# Supplementary Note: Sequence Changes at an Antibody Fv Interface with a Transposase

Transposase target sequence: MIRIDSIWLATELMDMRAGTETALARVIAVFGAAKPHCAYLFANRRATRMKVLVHDGFGIWLAARRLNQGKFHWPGIRHGSEMQLDIEQLQALVLGLPWQRAGSSGAITRL

Starting antibody Fv, heavy chain (HC) then light chain (LC): VH: EVQLVESGGGLIQPGGSLRLSCVVSGFTVSSAFMSWIRQAPGKGLEWVSVIVTADISRYADSVKGRFTISRDSSQNTLYLQMNSLRAEDTAVYYCARSDDDDDAWGQGTLVTVSS VL: DIQMTQSPSPLSASVGDRVTITCQASQDIEGFLNWYQQKPGKAPKLLIHDADTLEAGVPSRFSGSGSGTDFTFTISSLQPEDIATYYCQQMYNERVTFGGGTKVEIK

This is the structural model for those sequences.
Amino acid sequence: MIRIDSIWLATELMDMRAGTETALARVIAVFGAAKPHCAYLFANRRATRMKVLVHDGFGIWLAARRLNQGKFHWPGIRHGSEMQLDIEQLQALVLGLPWQRAGSSGAITRL
Amino acid sequence: EVQLVESGGGLIQPGGSLRLSCVVSGFTVSSAFMSWIRQAPGKGLEWVSVIVTADISRYADSVKGRFTISRDSSQNTLYLQMNSLRAEDTAVYYCARSDDDDDAWGQGTLVTVSS
Amino acid sequence: DIQMTQSPSPLSASVGDRVTITCQASQDIEGFLNWYQQKPGKAPKLLIHDADTLEAGVPSRFSGSGSGTDFTFTISSLQPEDIATYYCQQMYNERVTFGGGTKVEIK
């Protein structure tokens, strides 16, 4: 089973034709490094496709996802250059659902 | 508005060299995959080259080792250096932003390689 | 490189006919397929991206479908202004390839 400790989203967009070499270069440019047990998320401008680069401790692999209808709710650059997600947020994101909430567990922590 | 304007085409003898230029406006040349695509007279479209980062470029087998794609961000310009030209390189050369989201082409510049 | 086999070429049809053009990729390209229209003396114009999604301003008589390796472009009712050469293009990887083109003419 692949262990992923951290999930990172880039607010800067990526061309979905990027292969593993180009995607790795993009991860390094945005995040400074591709760290073991981390996943790095990118979307195209239309937010209809996304790619996930995963460093699993032994190597790098790249996964692609397309929505047949709708768009991924990708945060704009006003949210900084990067964001960290928990698994609940990732699950909502990949289904094309709104995922940004107060508190990572869904708990309301302020009004 | 996005514009791409090619220049540098012309008539050249086999074995010669030319450098094509594509001045872009409406976006930064380094913010997208930039491509050259050519079309021989009466023929179909043929991809030539793409630059994806400062250090990563790809070439069609027919031009590899003879052509070099590059860009200059200070001039917002894409280049194609063409060396050891052959008759089969005769074509209209298009500069394109080759983005899976956003598609933009220049008007093309004609290169003719003939004795 | 990914080979794109496009047919027919050429194609003649009457105004009002349904026109169908196919492209076959040498491997699964995951729907990374565009359709372009090119009129004489002009740069190609993108009509359809992602195999089936019309670009803004493109008439609804144009459509695309397909997945995996087999893709279809359709003009539901051919109009005189649709005289052009049509190309499919795979966008699956950084090394883009085009189909051979289909010249559509009015009988």

## The site and the starting interface

The target is a transposase, and the sequence shown may be only one of its domains. Every structure and every change in binding described here was computed; none was measured. Residues are numbered sequentially along each chain as shown, not by an antibody scheme. Each variant is compared with the incumbent, the best design so far, which at first is the starting Fv.

The target surface combines a loop (M14 to G19), a helical stretch (E21, T22, A25, R26), a second loop (N44 to R46) and two strand residues, R49 and R66. It is rich in arginine, with acidic D15 and E21 nearby. In the starting model, HC F33, in CDR-H1, packs against target D15 and R17. In CDR-H2, HC I56 packs on target E21 and T22, and HC R58 forms a salt bridge with E21. The acidic CDR-H3 faces the two loops, while LC D50 pairs with target R49.

## HC F33Y, LC G31P and LC Y92S

With HC F33Y, LC G31P and LC Y92S, the binder is predicted to grip the target far worse than the incumbent does, so the incumbent stays. Before the change, HC F33 packs on target D15 and R17, and the backbone of LC G31, in CDR-L1, hydrogen-bonds to target R49. LC Y92, in CDR-L3, has no lasting contact. The model does not place this variant reliably, so the new contacts cannot be read. Proline is much more rigid than glycine and may disturb the CDR-L1 loop, but the replacements were made together and the blame cannot be divided.

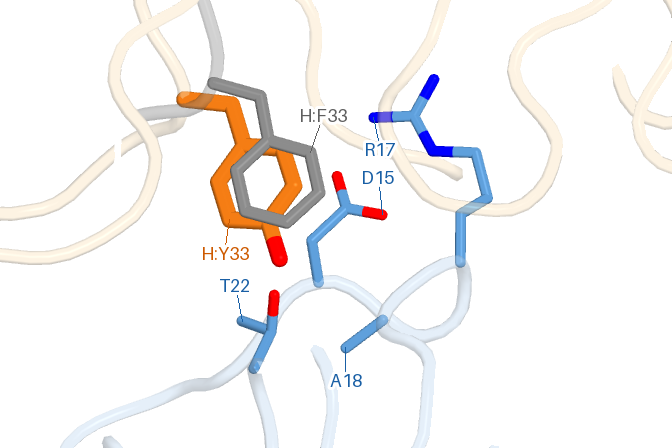
HC F33Y near target residues D15, R17, A18 and T22, with the old side chain in gray, the new one in orange and the target in blue. Dashes in these pictures mark polar contacts in a single prediction; the text goes by what most predictions agree on, which may be fewer bonds.

## LC Y92I

One would expect the LC Y92I variant, compared with the incumbent, to bind the target about as tightly; it is not carried forward. LC Y92 makes no steady contact with the target, and I92 only grazes target R17. An exchange of side chains at the edge of the interface plausibly changes little. Elsewhere, HC D101 gains a salt bridge with target R46 but gives up a hydrogen bond to the backbone of R45, and HC D100 loses one to the backbone of M16.

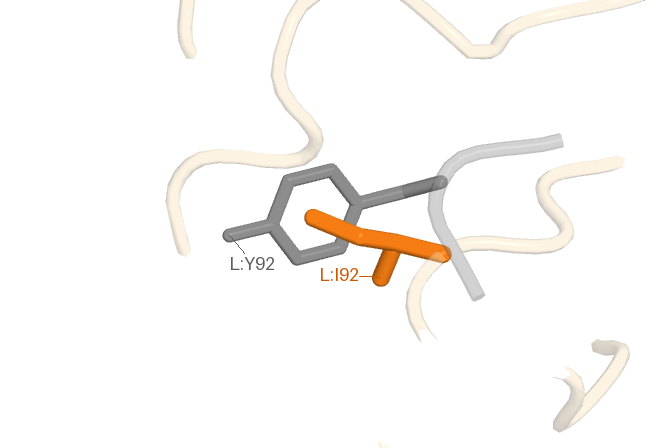
LC Y92I, with no target residue close enough to be drawn.

## HC F33Y, LC F32W and LC D50N

HC F33Y, LC F32W and LC D50N yield a binder that, compared with the incumbent, is predicted to grip the target less firmly, and the incumbent is kept. In the incumbent, HC F33 packs on target D15 and R17, LC F32 in CDR-L1 packs on M16 and R49, and LC D50 in CDR-L2 forms a salt bridge with R49. The variant's pose is too uncertain for its contacts to be trusted. One likely contributor is D50N, since asparagine lacks the negative charge that pairs with R49, but the variant does not isolate it.

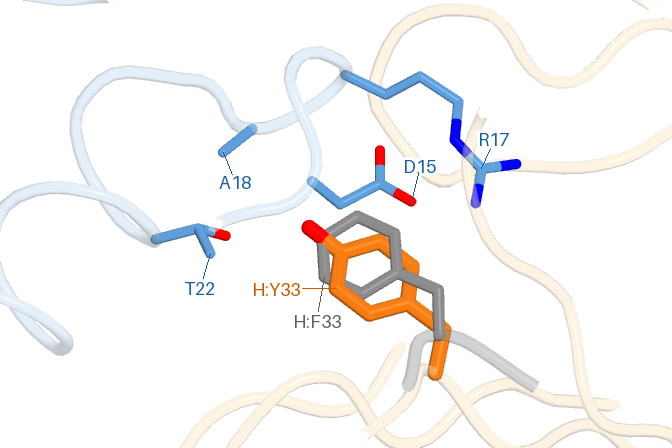
HC F33Y, with target residues D15, R17, A18 and T22.

## HC A54V and HC D100E

Once HC A54V and HC D100E are made, the binder is predicted to grip the target more tightly than the incumbent does. Both replacements are carried forward. HC A54, in CDR-H2, has no steady contact, whereas V54 packs on target T22, A25 and R26. HC D100, in CDR-H3, packs on M16 and hydrogen-bonds to its backbone. E100 keeps both contacts, adds packing on D15, R17 and N44, and hydrogen-bonds to N44. It still lies near the like charge of D15, and HC D101 loses its hydrogen bonds to the backbone of the R45–R46 stretch. Both new side chains are larger, which may explain the wider contact, though their shares of the gain cannot be separated.

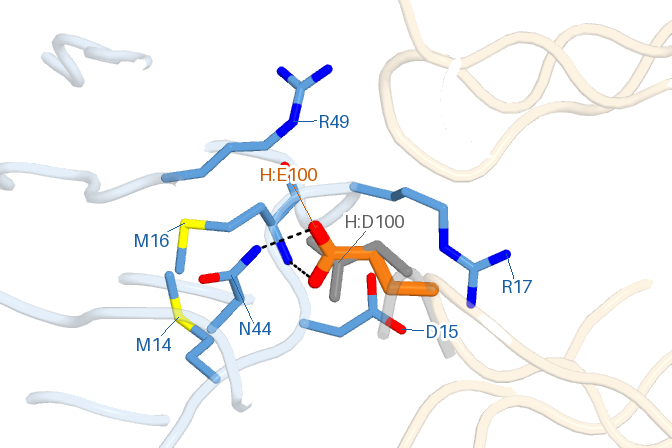
HC D100E among target residues M14, D15, M16, R17, N44 and R49.

## HC D101S and LC D50N

With HC D101S and LC D50N, the modelled binder grips the target far worse than the incumbent, which remains in place. HC D101, in CDR-H3, forms salt bridges with target R45 and R46 and packs on R46; S101 merely brushes R46. LC D50 bridges R49 and R66, while N50 keeps only a hydrogen bond to R49. Both replacements remove a negative charge facing arginines, a plausible reason for the large predicted loss. HC V54 also loses its packing on T22 and A25, although HC V52 gains packing on T22.

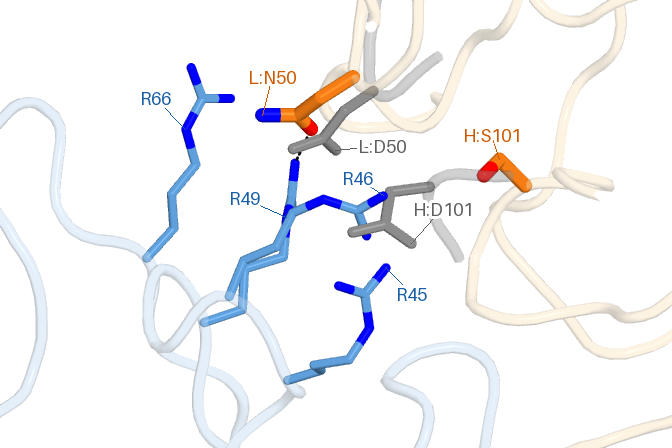
HC D101S and LC D50N, with target residues R45, R46, R49 and R66.

## LC E30A and LC G31P

One would expect the LC E30A and G31P variant, compared with the incumbent, to bind the target more weakly, so neither replacement is kept. In CDR-L1, the backbone of LC E30 hydrogen-bonds to target R49, and G31 lightly touches R49 and R66. After the change, A30 loses that hydrogen bond and only skims R66, while P31 packs on R66. The new packing evidently does not compensate in the prediction, perhaps because alanine also removes a negative charge near these arginines. Farther away, HC E100 loses its contacts with M16, while LC D50 gains a salt bridge with R46.

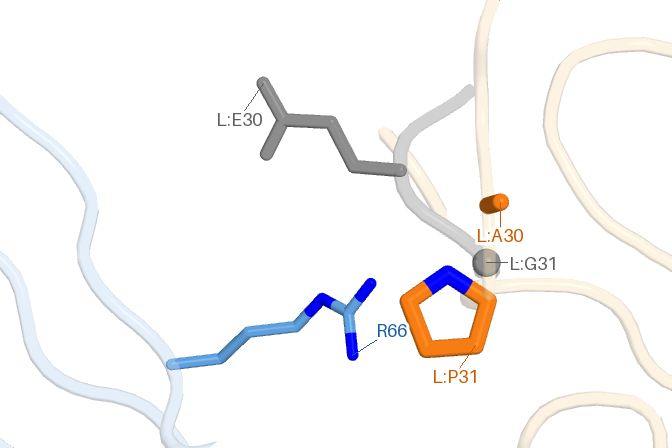
LC E30A and LC G31P beside target residue R66.

## HC I56T, LC F32W and LC D52E

HC I56T, LC F32W and LC D52E yield a binder that, compared with the incumbent, is predicted to grip the target far less firmly. The incumbent is unchanged. HC I56 packs on target E21 and T22, but T56 has no steady contact. LC D52, in CDR-L2, has a salt bridge with R66 that E52 does not keep, even though the charge is the same. LC W32 retains the packing of F32 on M16, R17 and R49, so the contacts give no sign that it is at fault. Threonine's smaller, more polar side chain may suit the HC 56 position poorly. The salt bridge between HC R58 and E21 disappears as well.

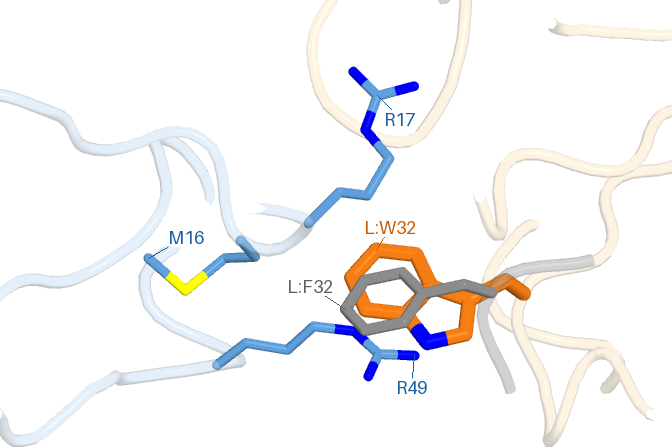
LC F32W, with target residues M16, R17 and R49.

## LC E30D, LC E55Q and LC M91Q

Once LC E30D, E55Q and M91Q are made, the binder is predicted to grip the target more tightly than the incumbent does, and all of them are carried forward. LC D30 keeps the backbone hydrogen bond to target R49, extends it to R66, and adds salt bridges from its side chain to both arginines. LC Q91, in CDR-L3, still packs on R17 as M91 did and now hydrogen-bonds to it. LC position 55, in CDR-L2, has no steady contact before or after. The added charged and polar contacts with arginine are a reasonable explanation, but the variant does not show which replacement matters most.

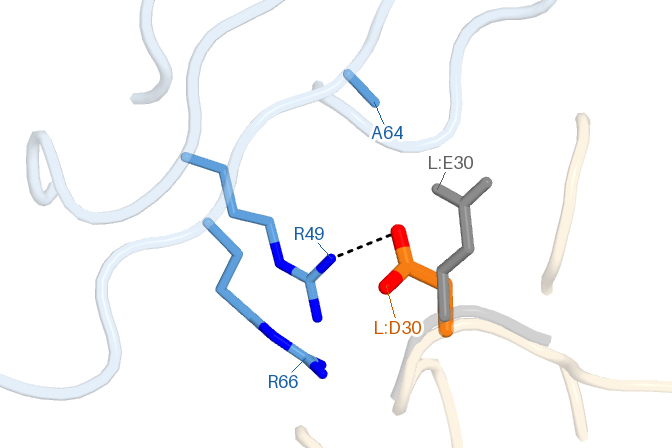
LC E30D, with target residues R49, A64 and R66.

## HC S98G and LC D50L

With HC S98G and LC D50L, the binder is predicted to grip the target worse than the incumbent does, and the incumbent stands. HC S98, in CDR-H3, hydrogen-bonds to target R17 through both backbone and side chain; G98, having no side chain beyond hydrogen, keeps only the backbone bond. LC D50 has a salt bridge with R49, where L50 makes only slight contact. Loss of polar and charged partners for arginine fits the result, without showing which replacement costs more.

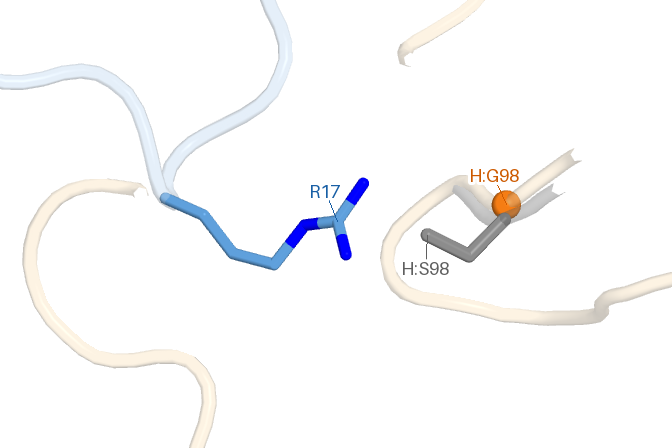
HC S98G, with target residue R17.

## HC F33Y and HC R58K

One would expect the HC F33Y and R58K variant, compared with the incumbent, to bind the target about as tightly; the incumbent is retained. HC Y33 packs on target D15 and R17, just as F33 does. HC R58, in CDR-H2, has a salt bridge with E21, whereas K58 only touches it lightly. LC E94 gains packing on T22 but loses its hydrogen bond to the backbone of G19. Tyrosine preserves the aromatic ring, which may be why the packing at position 33 survives. The contacts do not explain why the weakened pairing with E21 carries no clear predicted cost.

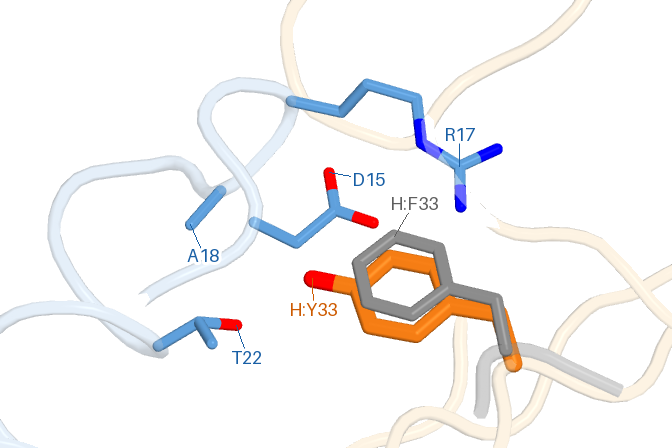
HC F33Y, with target residues D15, R17, A18 and T22.

## HC I56Y and LC N93W

HC I56Y and LC N93W yield a binder that, compared with the incumbent, is predicted to grip the target far less firmly, so neither is adopted. HC I56 packs on target E21 and T22, and LC N93, in CDR-L3, lightly touches R17, A18 and G19. The variant has no dependable modelled pose, so its contacts remain unknown. Both replacements introduce a much larger aromatic side chain, and crowding is a possible cause, but the contacts cannot confirm it.

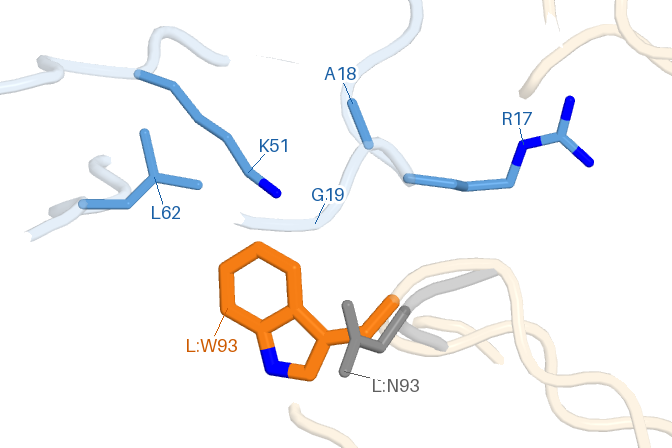
LC N93W, with target residues R17, A18, G19, K51 and L62.

## HC F33W

Once HC F33W is made, the binder is predicted to grip the target more tightly than the incumbent does, and W33 is carried forward. F33 packs on target D15 and R17; W33 keeps both contacts and adds A18. As this is the only replacement, the predicted gain belongs to it. Tryptophan's larger aromatic surface probably accounts for the broader packing.

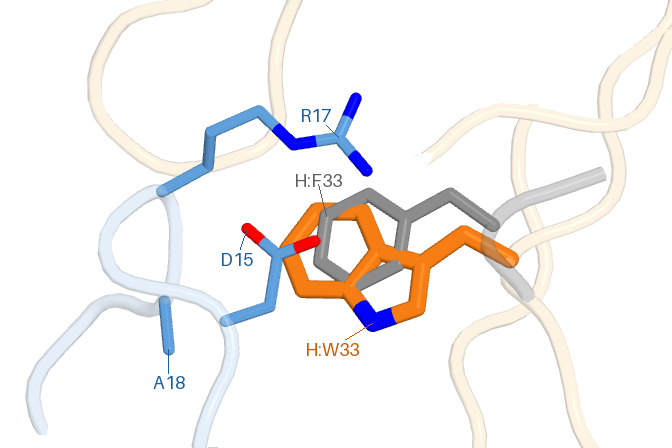
HC F33W, with target residues D15, R17 and A18.

## HC I56L, HC D101E and HC D102S

With HC I56L, D101E and D102S, the modelled binder grips the target about as well as the incumbent, which is kept. HC L56 packs on target E21 and T22 as I56 does. HC E101 still packs on R46 but loses the salt bridge of D101 with R45, and neighboring HC D99 loses its own bridge to R45. HC position 102 has no steady contact either way. The contacts do not explain why the lost salt bridges leave the prediction level.

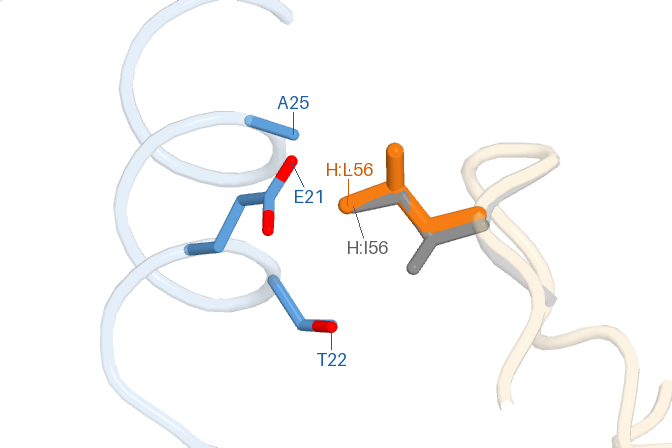
HC I56L, with target residues E21, T22 and A25.

## HC I56L

One would expect the HC I56L variant, compared with the incumbent, to bind the target about as tightly, and I56 remains in the incumbent. Both side chains pack on target E21 and T22. Leucine and isoleucine are nonpolar and equal in size, which probably explains the match.

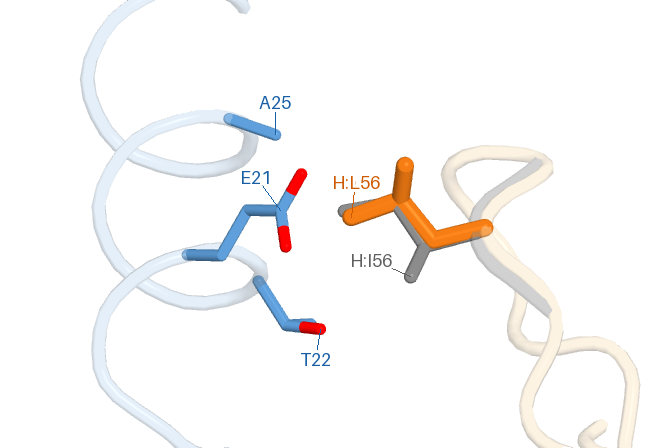
HC I56L on its own, with target residues E21, T22 and A25.

## HC I56Q, HC S98W and LC Q91N

HC I56Q, HC S98W and LC Q91N yield a binder that, compared with the incumbent, is predicted to grip the target far less firmly; none is carried forward. HC Q56 exchanges packing on target E21 and T22 for a hydrogen bond to R26. HC W98 packs on R17 but loses the hydrogen bonds of S98. LC N91 still packs on R17 and gains backbone hydrogen bonds to G19 and T22, but loses the side-chain hydrogen bond of Q91 to R17. The whole pose shifts, and the salt bridge between HC R58 and E21 is lost. Placing polar glutamine where a nonpolar side chain packed may contribute, though the combination hides each share.

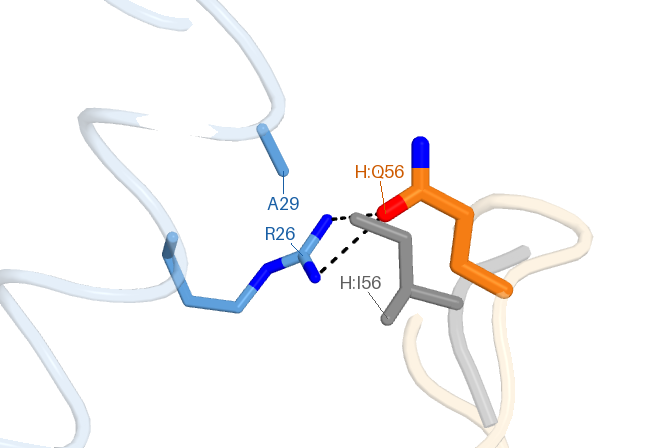
HC I56Q, with target residues R26 and A29.

## HC I56L and HC D101E

Once HC I56L and D101E are made, the binder is predicted to grip the target about as tightly as the incumbent does, and the incumbent stays. HC L56 again packs on target E21 and T22. HC E101 keeps the salt bridge with R45, adds one with R46, and still packs on R46. Glutamate carries the same charge as aspartate, which may be why the pairing persists.

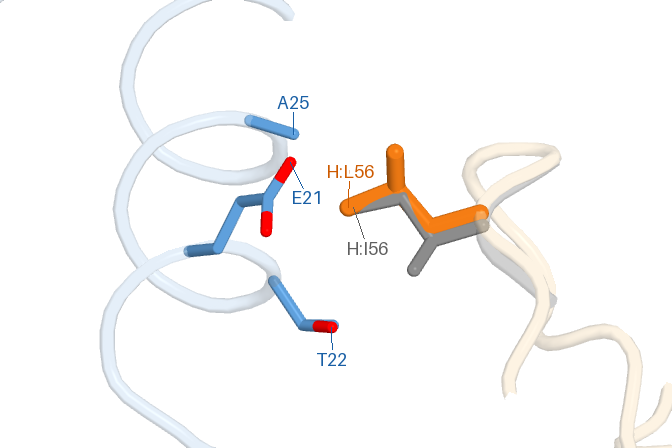
HC I56L, made together with HC D101E, with target residues E21, T22 and A25.

## The final design

The best design overall is the variant that introduced HC F33W. It also carries HC A54V and D100E, and LC E30D, E55Q and M91Q. It is predicted to bind far better than the starting Fv, and its modelled interface is confident.

Final antibody Fv, heavy chain then light chain: VH: EVQLVESGGGLIQPGGSLRLSCVVSGFTVSSAWMSWIRQAPGKGLEWVSVIVTVDISRYADSVKGRFTISRDSSQNTLYLQMNSLRAEDTAVYYCARSDEDDDAWGQGTLVTVSS VL: DIQMTQSPSPLSASVGDRVTITCQASQDIDGFLNWYQQKPGKAPKLLIHDADTLQAGVPSRFSGSGSGTDFTFTISSLQPEDIATYYCQQQYNERVTFGGGTKVEIK

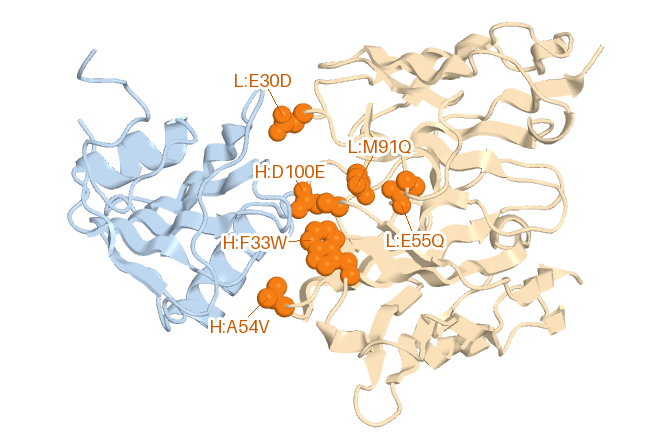
The whole final complex, with the target in pale blue, the binder in pale orange and the side chains that differ from the start as orange spheres.

## What this target wants from a binder

The predictions favor acidic side chains facing the target's arginines. LC D30 and D50 serve R49, with D30 also reaching R66, while HC D99 and D101 serve R45. Each variant that neutralizes LC D50 is predicted to be weaker, though always alongside other replacements. At HC 101, glutamate is tolerated, while serine appears only in a much weaker combination.

A broad aromatic side chain suits HC 33, next to D15, R17 and A18. Tryptophan is favored on its own evidence, and tyrosine holds level in one pairing. HC 56 calls for a medium-sized nonpolar side chain over E21 and T22: isoleucine and leucine are interchangeable, while threonine, tyrosine and glutamine occur only in much weaker combinations. Valine at HC 54 and glutamate at HC 100 are favored as a pair.

Around R17, small polar HC S98 and LC Q91 fit well, though neither has been tested alone. What to avoid, with the doubt that combined replacements leave, is proline at LC 31, bulky tryptophan at LC 93 or HC 98, and the loss of negative charge opposite arginine. LC 92 appears permissive to isoleucine, and LC F32W remains unresolved.